The target is a bacterial DUF507 domain-containing protein.

Target sequence: MRLTKEQVEKITRTILDKLKDKELIEFKASEAKVHERMVEVFLTDLRAEDTLDREVEEILKGHSGEIDSQRLDYRKMFNIVKGKLARERGIII

Starting nanobody (VHH), numbered sequentially along the chain: QVQLVESGGGLVQAGGSLRLSCAASGFTSDPIGMAWYRQAPGKEREWVAAIIVSDSSTKYADSVKGRFTISRDNAKNTVYLQMNSLKPEDTAVYYCYVFDLRNYWGQGTQVTVSA

The predicted pose of the binder on its target:
């Protein structure tokens, strides 16, 4: 399930409010602009991981006959392929 | 460029042994898995043995269990298939296969087991 923009706004609001409550953040711009930037960064990261997951699925499709014949665990292979692809692309997951 | 070069095939009498090698070159990092397949005349290509590089786990087709051993040289990107107690029904072209971000197949090496 992909997070909606509204869900991201709620999550980032909760994070920002907790940082304020613990006095761990100092605003150099309006709080509203800070939150808007948090939402933008979060959405950009989610799209990168969604793209990665789709590419991993395409790679596994290309190996489907061999996965079946060797009786490999799909979930295990997904995680191995995703980790290797993320490292090659410099994506932190 | 990725290349897979099989070697070690040949003619052997039943009950004999052969060791196949597959030298993998052109990989920038360790592949995910390596395997051997074989194809006898008039038959579909079938899986023989596989190794997962990350945990060194191995699997074998039932027809070769106890007779064949797959192994990998950790210092080199080379996979081996030790074939013992060979039977005429093991006669086939043996193919090296590498599971990575793409599929890679070798050109094959002929194994012929005479009675």

All structures and binding changes described here are computational predictions, not experimental observations.

The first mutant combines I32W in CDR1 with N103T in CDR3, and it underperforms badly in silico. In the parent, Ile32 rests against target Ile80, Val81 and Lys84, while Asn103 hydrogen-bonds to target His63 and the Gly62 backbone. The mutant cannot be placed reliably on the target. Tryptophan may be too bulky, but the two effects cannot be separated.

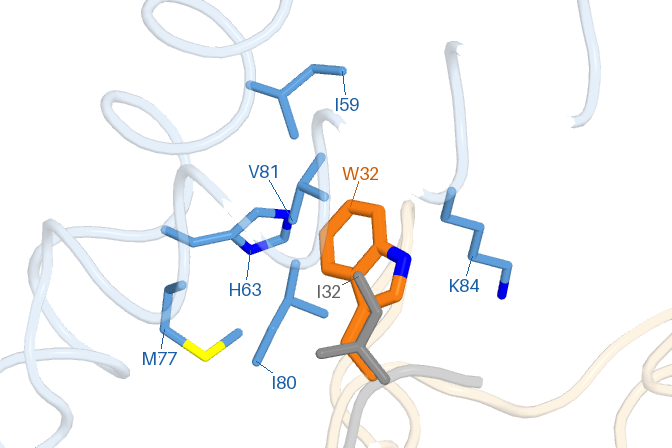
I32W near target Ile59, His63, Met77, Ile80, Val81 and Lys84, with the old side chain gray, the new one orange and target residues blue. Only one of the repeated predictions is pictured each time, with dashes for its possible hydrogen bonds; some don't hold up in repeat predictions, and the text doesn't count them.

L101A, in CDR3, is predicted to diminish binding. Leu101 lies against target Lys84 and Leu85, so shortening it plausibly costs hydrophobic contact, although the mutant's binding mode is too uncertain to confirm this.

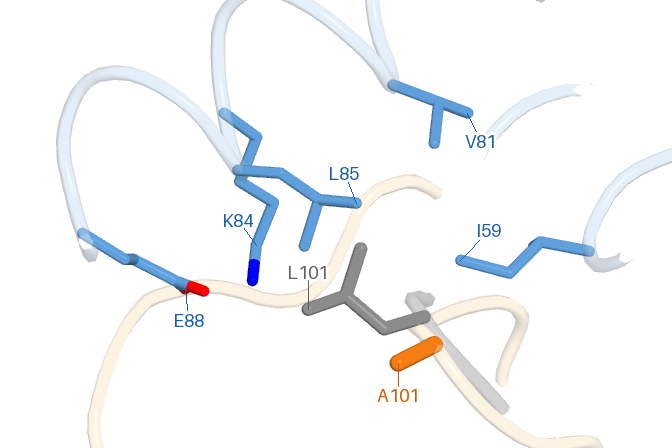
L101A with target Ile59, Val81, Lys84, Leu85 and Glu88.

A50T, in CDR2, is predicted to boost binding. Ala50 only packs against target Gln70. Threonine keeps that contact and adds a hydrogen bond, suggesting that its hydroxyl suits this polar neighbor. This mutant becomes the parent.

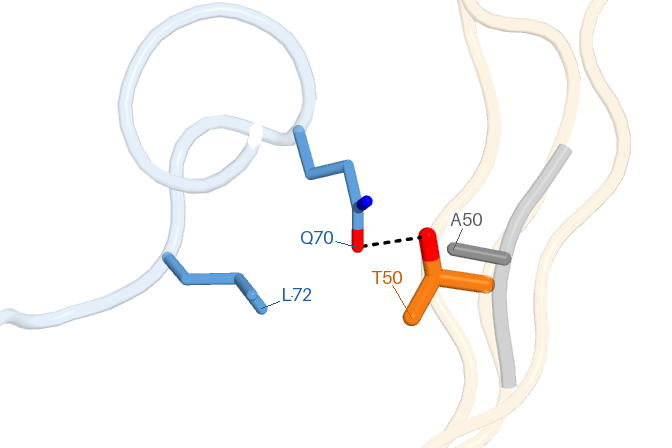
A50T beside target Gln70 and Leu72.

With I32L, predicted binding is reduced. Leucine still meets target Ile80, Val81 and Lys84, but binder Phe99 loses contact with target Ile67. Moving the side chain's branch point outward may disturb the surrounding fit.

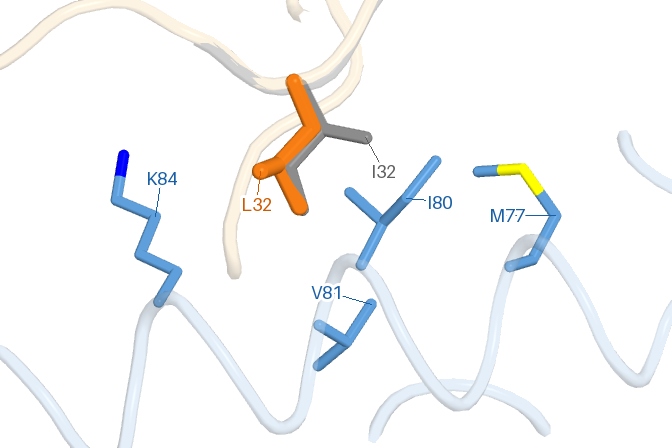
I32L among target Met77, Ile80, Val81 and Lys84.

The CDR1 mutant S29D is less likely to bind, by the model. Ser29 hydrogen-bonds to both Lys84 and Glu88 of the target. Aspartate forms a salt bridge with the lysine but brings negative charge close to the glutamate, and repulsion probably outweighs the gain. Binder Leu101 also loses target Leu85.

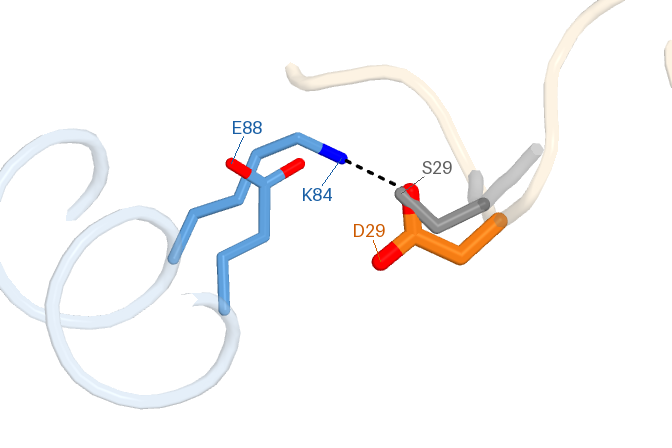
S29D beside target Lys84 and Glu88.

Pairing T50A with V53I in CDR2 gives a mutant that underperforms in silico. Alanine gives up the hydrogen bond to target Gln70, and binder Leu101 parts from target Leu85. Neither valine nor isoleucine at position 53 contacts the target consistently, so the missing bond is a plausible, unproven cause.

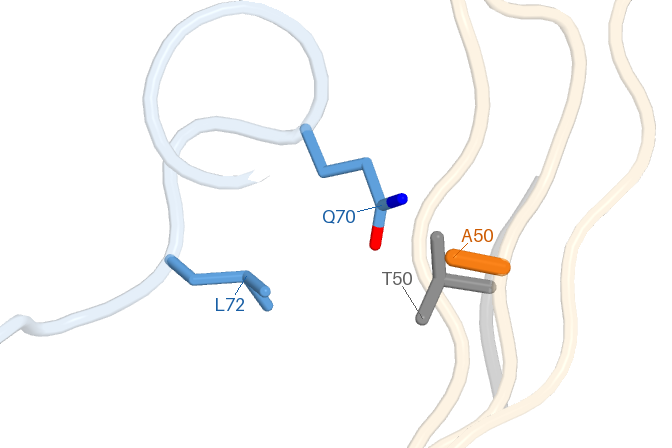
T50A beside target Gln70 and Leu72.

G33T in CDR1, together with L101A, outperforms the parent in silico. Gly33 has no lasting contact, whereas Thr33 reaches target Met77. Ala101 exchanges leucine's packing against target Lys84 and Leu85 for a backbone hydrogen bond to target His63, which binder Asp100 relinquishes. Binder Ile52 shifts from target Met77 to Leu72 and Lys76, and framework Trp47 gains target Arg71. Since L101A alone is unfavorable in the starting design, its effect appears to depend on context. Both substitutions are carried forward.

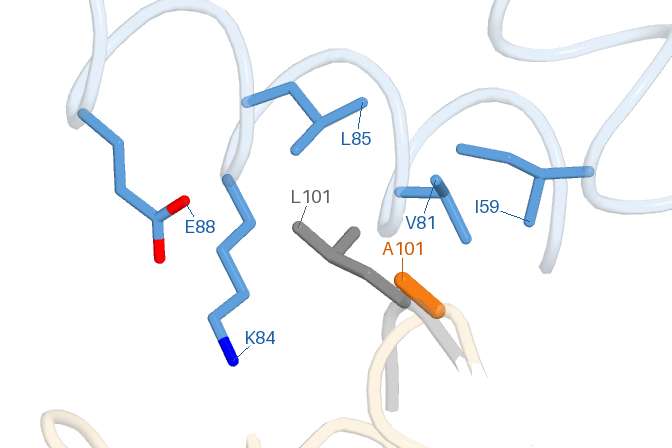
L101A amid target Ile59, Val81, Lys84, Leu85 and Glu88.

Predicted binding is improved by P31I in CDR1 plus N103A. Pro31 only grazes target Lys84, and Ile31 has no regular partner. Ala103 gives up asparagine's hydrogen bonds to target His63 and Glu66, merely brushing the histidine. Meanwhile, binder Ala101 takes over from Phe99 against target Ile59, and a backbone hydrogen bond to target Lys84 passes from binder Asp30 to Asp100. These exchanges do not clearly explain the gain. This mutant is the new parent.

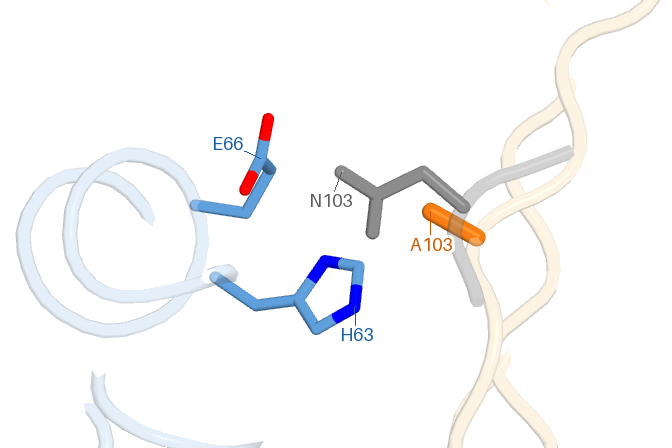
N103A beside target His63 and Glu66.

T50A with S57T, both in CDR2, leaves predicted binding essentially unchanged, so the parent stays. Thr57 preserves serine's hydrogen bond to target Lys76, while Ala50 loses the one to target Gln70. That bond may matter less in this parent, or Thr57 may compensate.

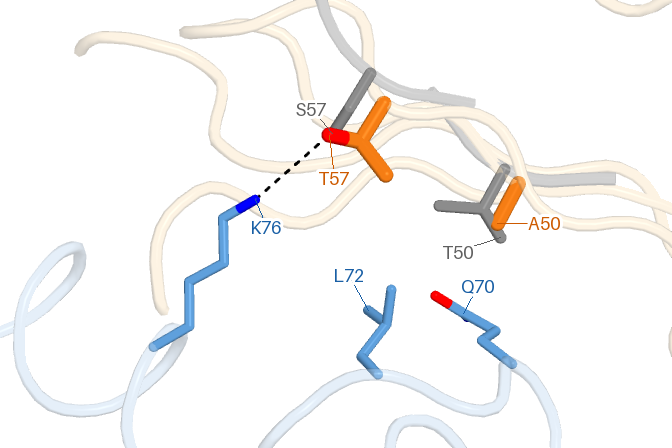
T50A and S57T with target Gln70, Leu72 and Lys76.

Combining D55S in CDR2 with Y97K in the framework is predicted to diminish binding sharply. Ser55 loses aspartate's salt bridge to target Lys76, and binder Ile52 and Ser57 also release that lysine. Lys97 replaces tyrosine's packing against target Glu66 with a salt bridge, while binder Tyr37 loses its hydrogen bond to target Ser69. The new charge pair apparently cannot repay these losses.

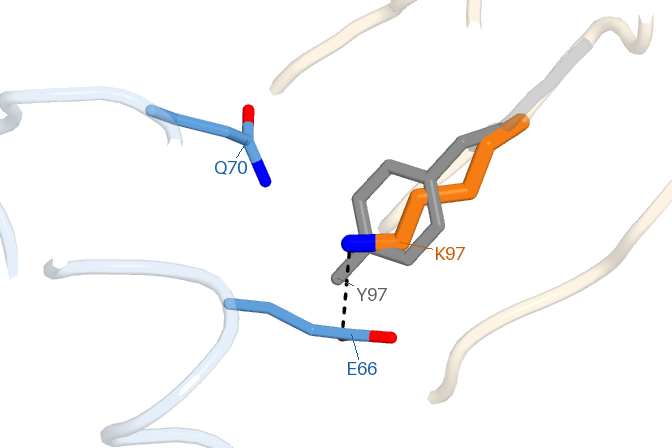
Y97K beside target Glu66 and Gln70.

A mutant carrying I52Q in CDR2 and D100Y in CDR3 is less likely to bind, by the model. Ile52 sits against target Leu72 and Lys76, whereas polar glutamine only skims target Leu72, Met77 and Ile80. Tyr100 leans on target Lys84 in place of Asp100's backbone hydrogen bond, and binder Thr33 loses target Met77. Either substitution could be responsible.

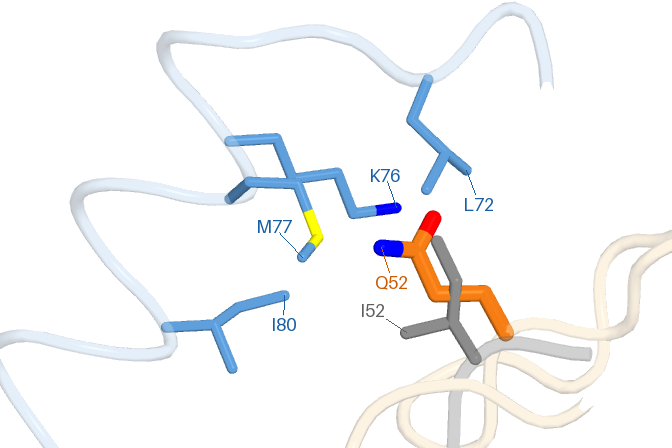
I52Q among target Leu72, Lys76, Met77 and Ile80.

S29Q plus A103S roughly matches the parent in silico and is not retained. Gln29 keeps serine's hydrogen bond to target Lys84 and packs against target Glu88 instead of bonding to it. Ser103 turns a faint contact with target His63 into a hydrogen bond, without evident net benefit.

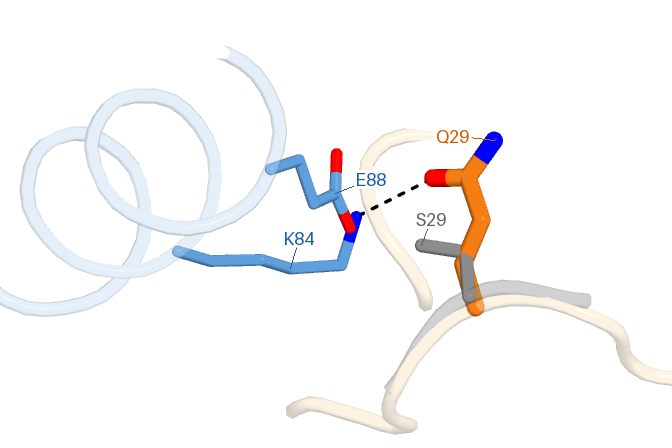
S29Q beside target Lys84 and Glu88.

With D100R, predicted binding is greatly reduced. Asp100's backbone hydrogen bond to target Lys84 disappears, arginine finds no stable partner, and binder Ala101 loses target Ile59. A long, positive side chain near the lysine probably brings repulsion and unsettles CDR3.

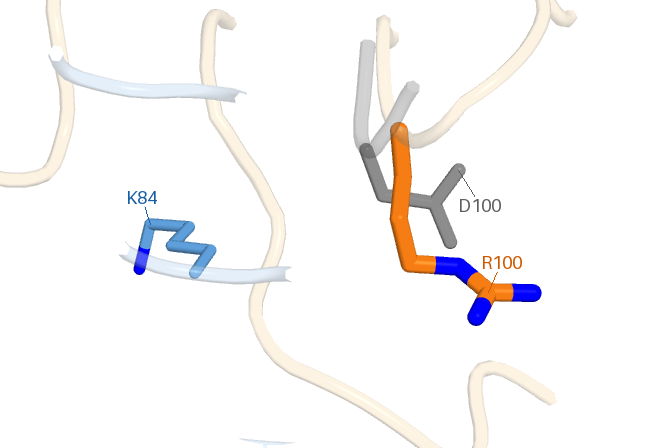
D100R beside target Lys84.

The S29Q and I52M mutant is about as likely to bind as the parent, by the model. Gln29 again engages target Lys84 and Glu88. Met52 trades isoleucine's contacts with target Leu72 and Lys76 for Met77, suggesting that this patch accepts different hydrophobic shapes. Neither substitution is kept.

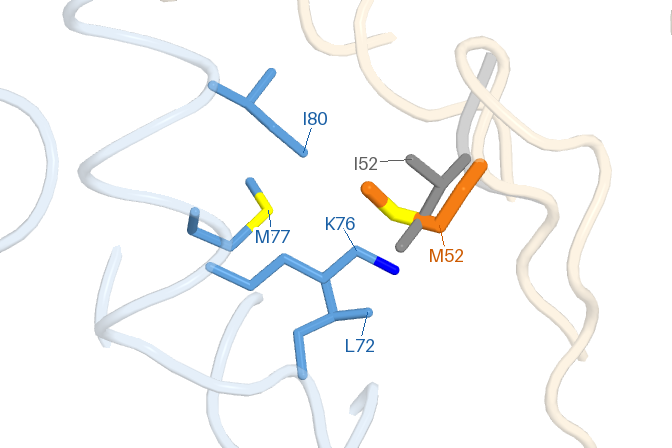
I52M among target Leu72, Lys76, Met77 and Ile80.

I32Q underperforms by a wide margin in silico. Like isoleucine, glutamine touches target Ile80, Val81 and Lys84, but burying an amide against this largely nonpolar surface likely carries a desolvation cost. Binder Ser57 also loses its hydrogen bond to target Lys76, and binder Ala101 leaves target Ile59.

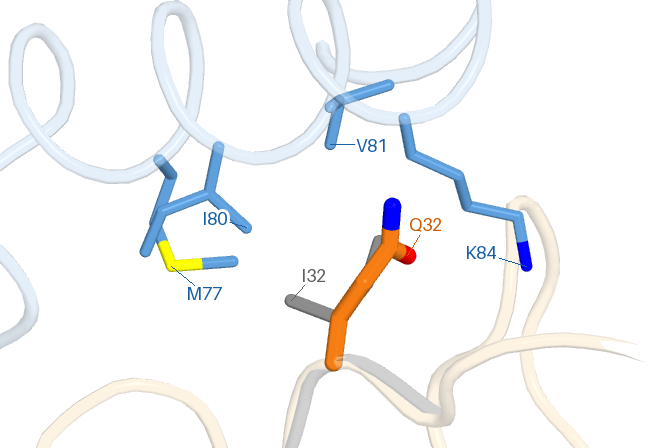
I32Q among target Met77, Ile80, Val81 and Lys84.

D55N with S57T has little effect on predicted binding, and the parent stands. Target Lys76 loses the salt bridge from binder Asp55, the hydrogen bond from Ser57 and the packing from Ile52. These contacts seem dispensable, perhaps because water can replace the polar ones. This casts suspicion on Y97K in its earlier pairing with D55S.

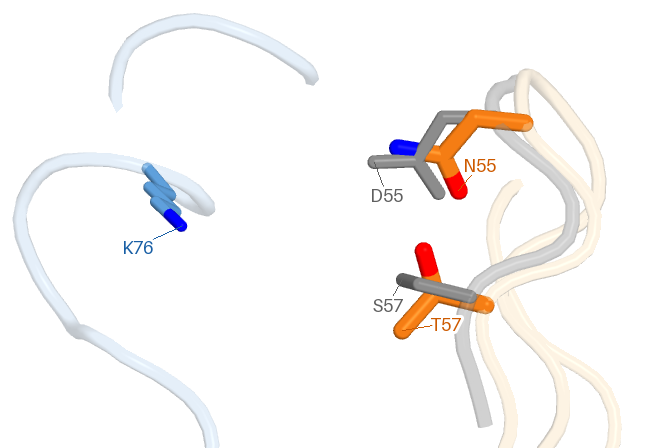
D55N and S57T beside target Lys76.

D30G in CDR1 and R102N in CDR3 together perform on a par with the parent in silico and are not adopted. Before and after, position 30 only brushes target Lys84 and Glu88, and position 102 target His63, so both appear peripheral.

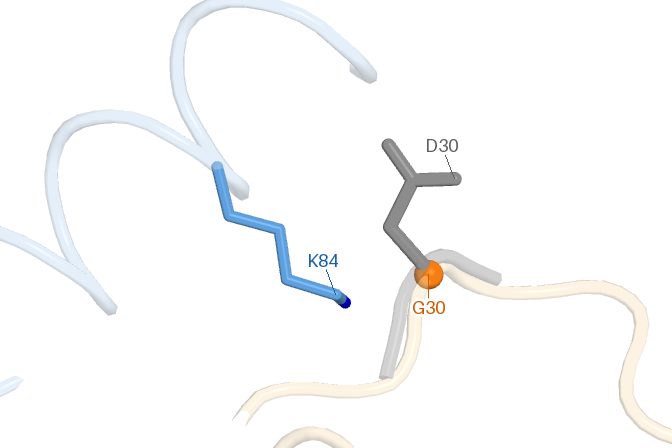
D30G beside target Lys84.

S29L with A103P is predicted to diminish binding. Leucine cannot make serine's hydrogen bonds to target Lys84 and Glu88, and binder Asp30 now sits close to the like-charged glutamate. Pro103 contacts target His63 more fully than alanine does but may constrain CDR3, where Asp100 loses its backbone bond to target Lys84.

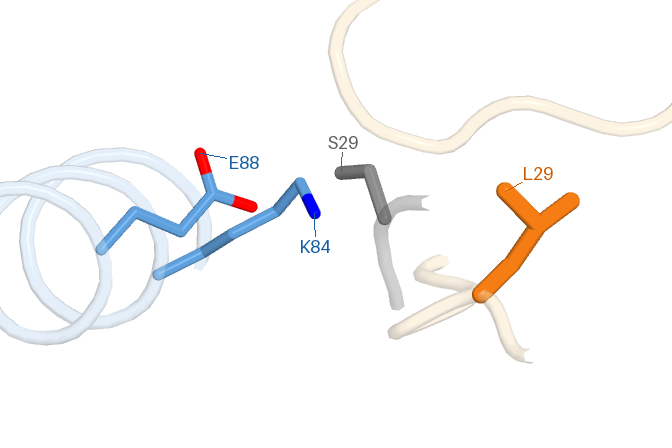
S29L beside target Lys84 and Glu88.

After I32V, predicted binding is about the same, and the parent is retained. Valine keeps target Ile80 and Lys84 and touches Met77 in place of Val81. Like isoleucine, it is hydrophobic and branched at the beta carbon, which may explain why it is tolerated where leucine and glutamine are not.

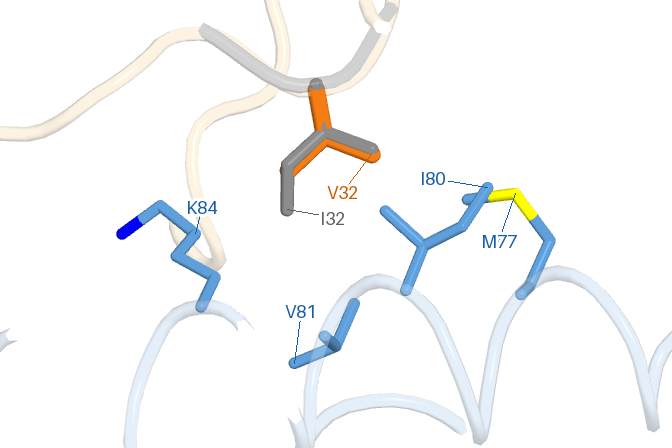
I32V among target Met77, Ile80, Val81 and Lys84.

The best design carries P31I, G33T, A50T, L101A and N103A. It far outperforms the starting nanobody in silico, and its interface is modelled with confidence.

Final sequence: QVQLVESGGGLVQAGGSLRLSCAASGFTSDIITMAWYRQAPGKEREWVATIIVSDSSTKYADSVKGRFTISRDNAKNTVYLQMNSLKPEDTAVYYCYVFDARAYWGQGTQVTVSA

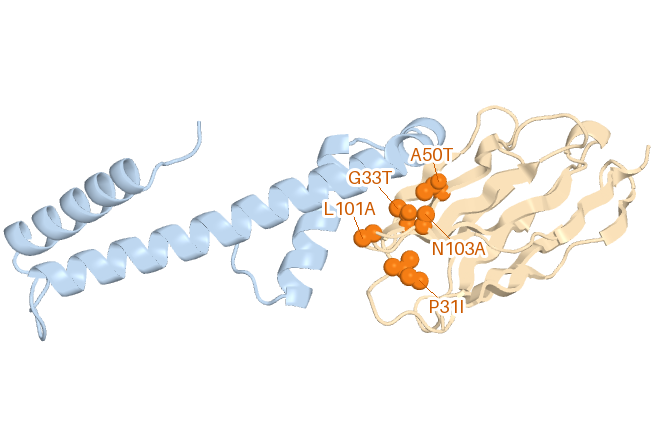
The final complex, with the target pale blue, the binder pale orange and side chains that differ from the start as orange spheres.

Against this target, the predictions favor a beta-branched hydrophobic residue at binder position 32, facing the helix that bears target Ile80, Val81 and Lys84. They also favor a neutral hydrogen-bonding residue at 29, between target Lys84 and Glu88, and retaining Asp100 in CDR3. Binder Thr50 suits target Gln70, though its advantage may depend on context, and position 52 appears to accept isoleucine or methionine. Thr33 with Ala101, and Ile31 with Ala103, are supported only as pairs.

The binder's aromatic residues complete the modelled interface: Tyr37 and Trp47 at target Ser69 and Gln70, Tyr97 at target Glu66, and Phe99 at target His63 and Met77. Polar contacts to target Lys76 seem optional. The predictions argue against leucine or glutamine at 32, negative charge at 29 and arginine at 100. More tentatively, since each appears only alongside another substitution, they disfavor Leu29, Trp32, Gln52, Lys97, Tyr100 and Pro103 in the binder.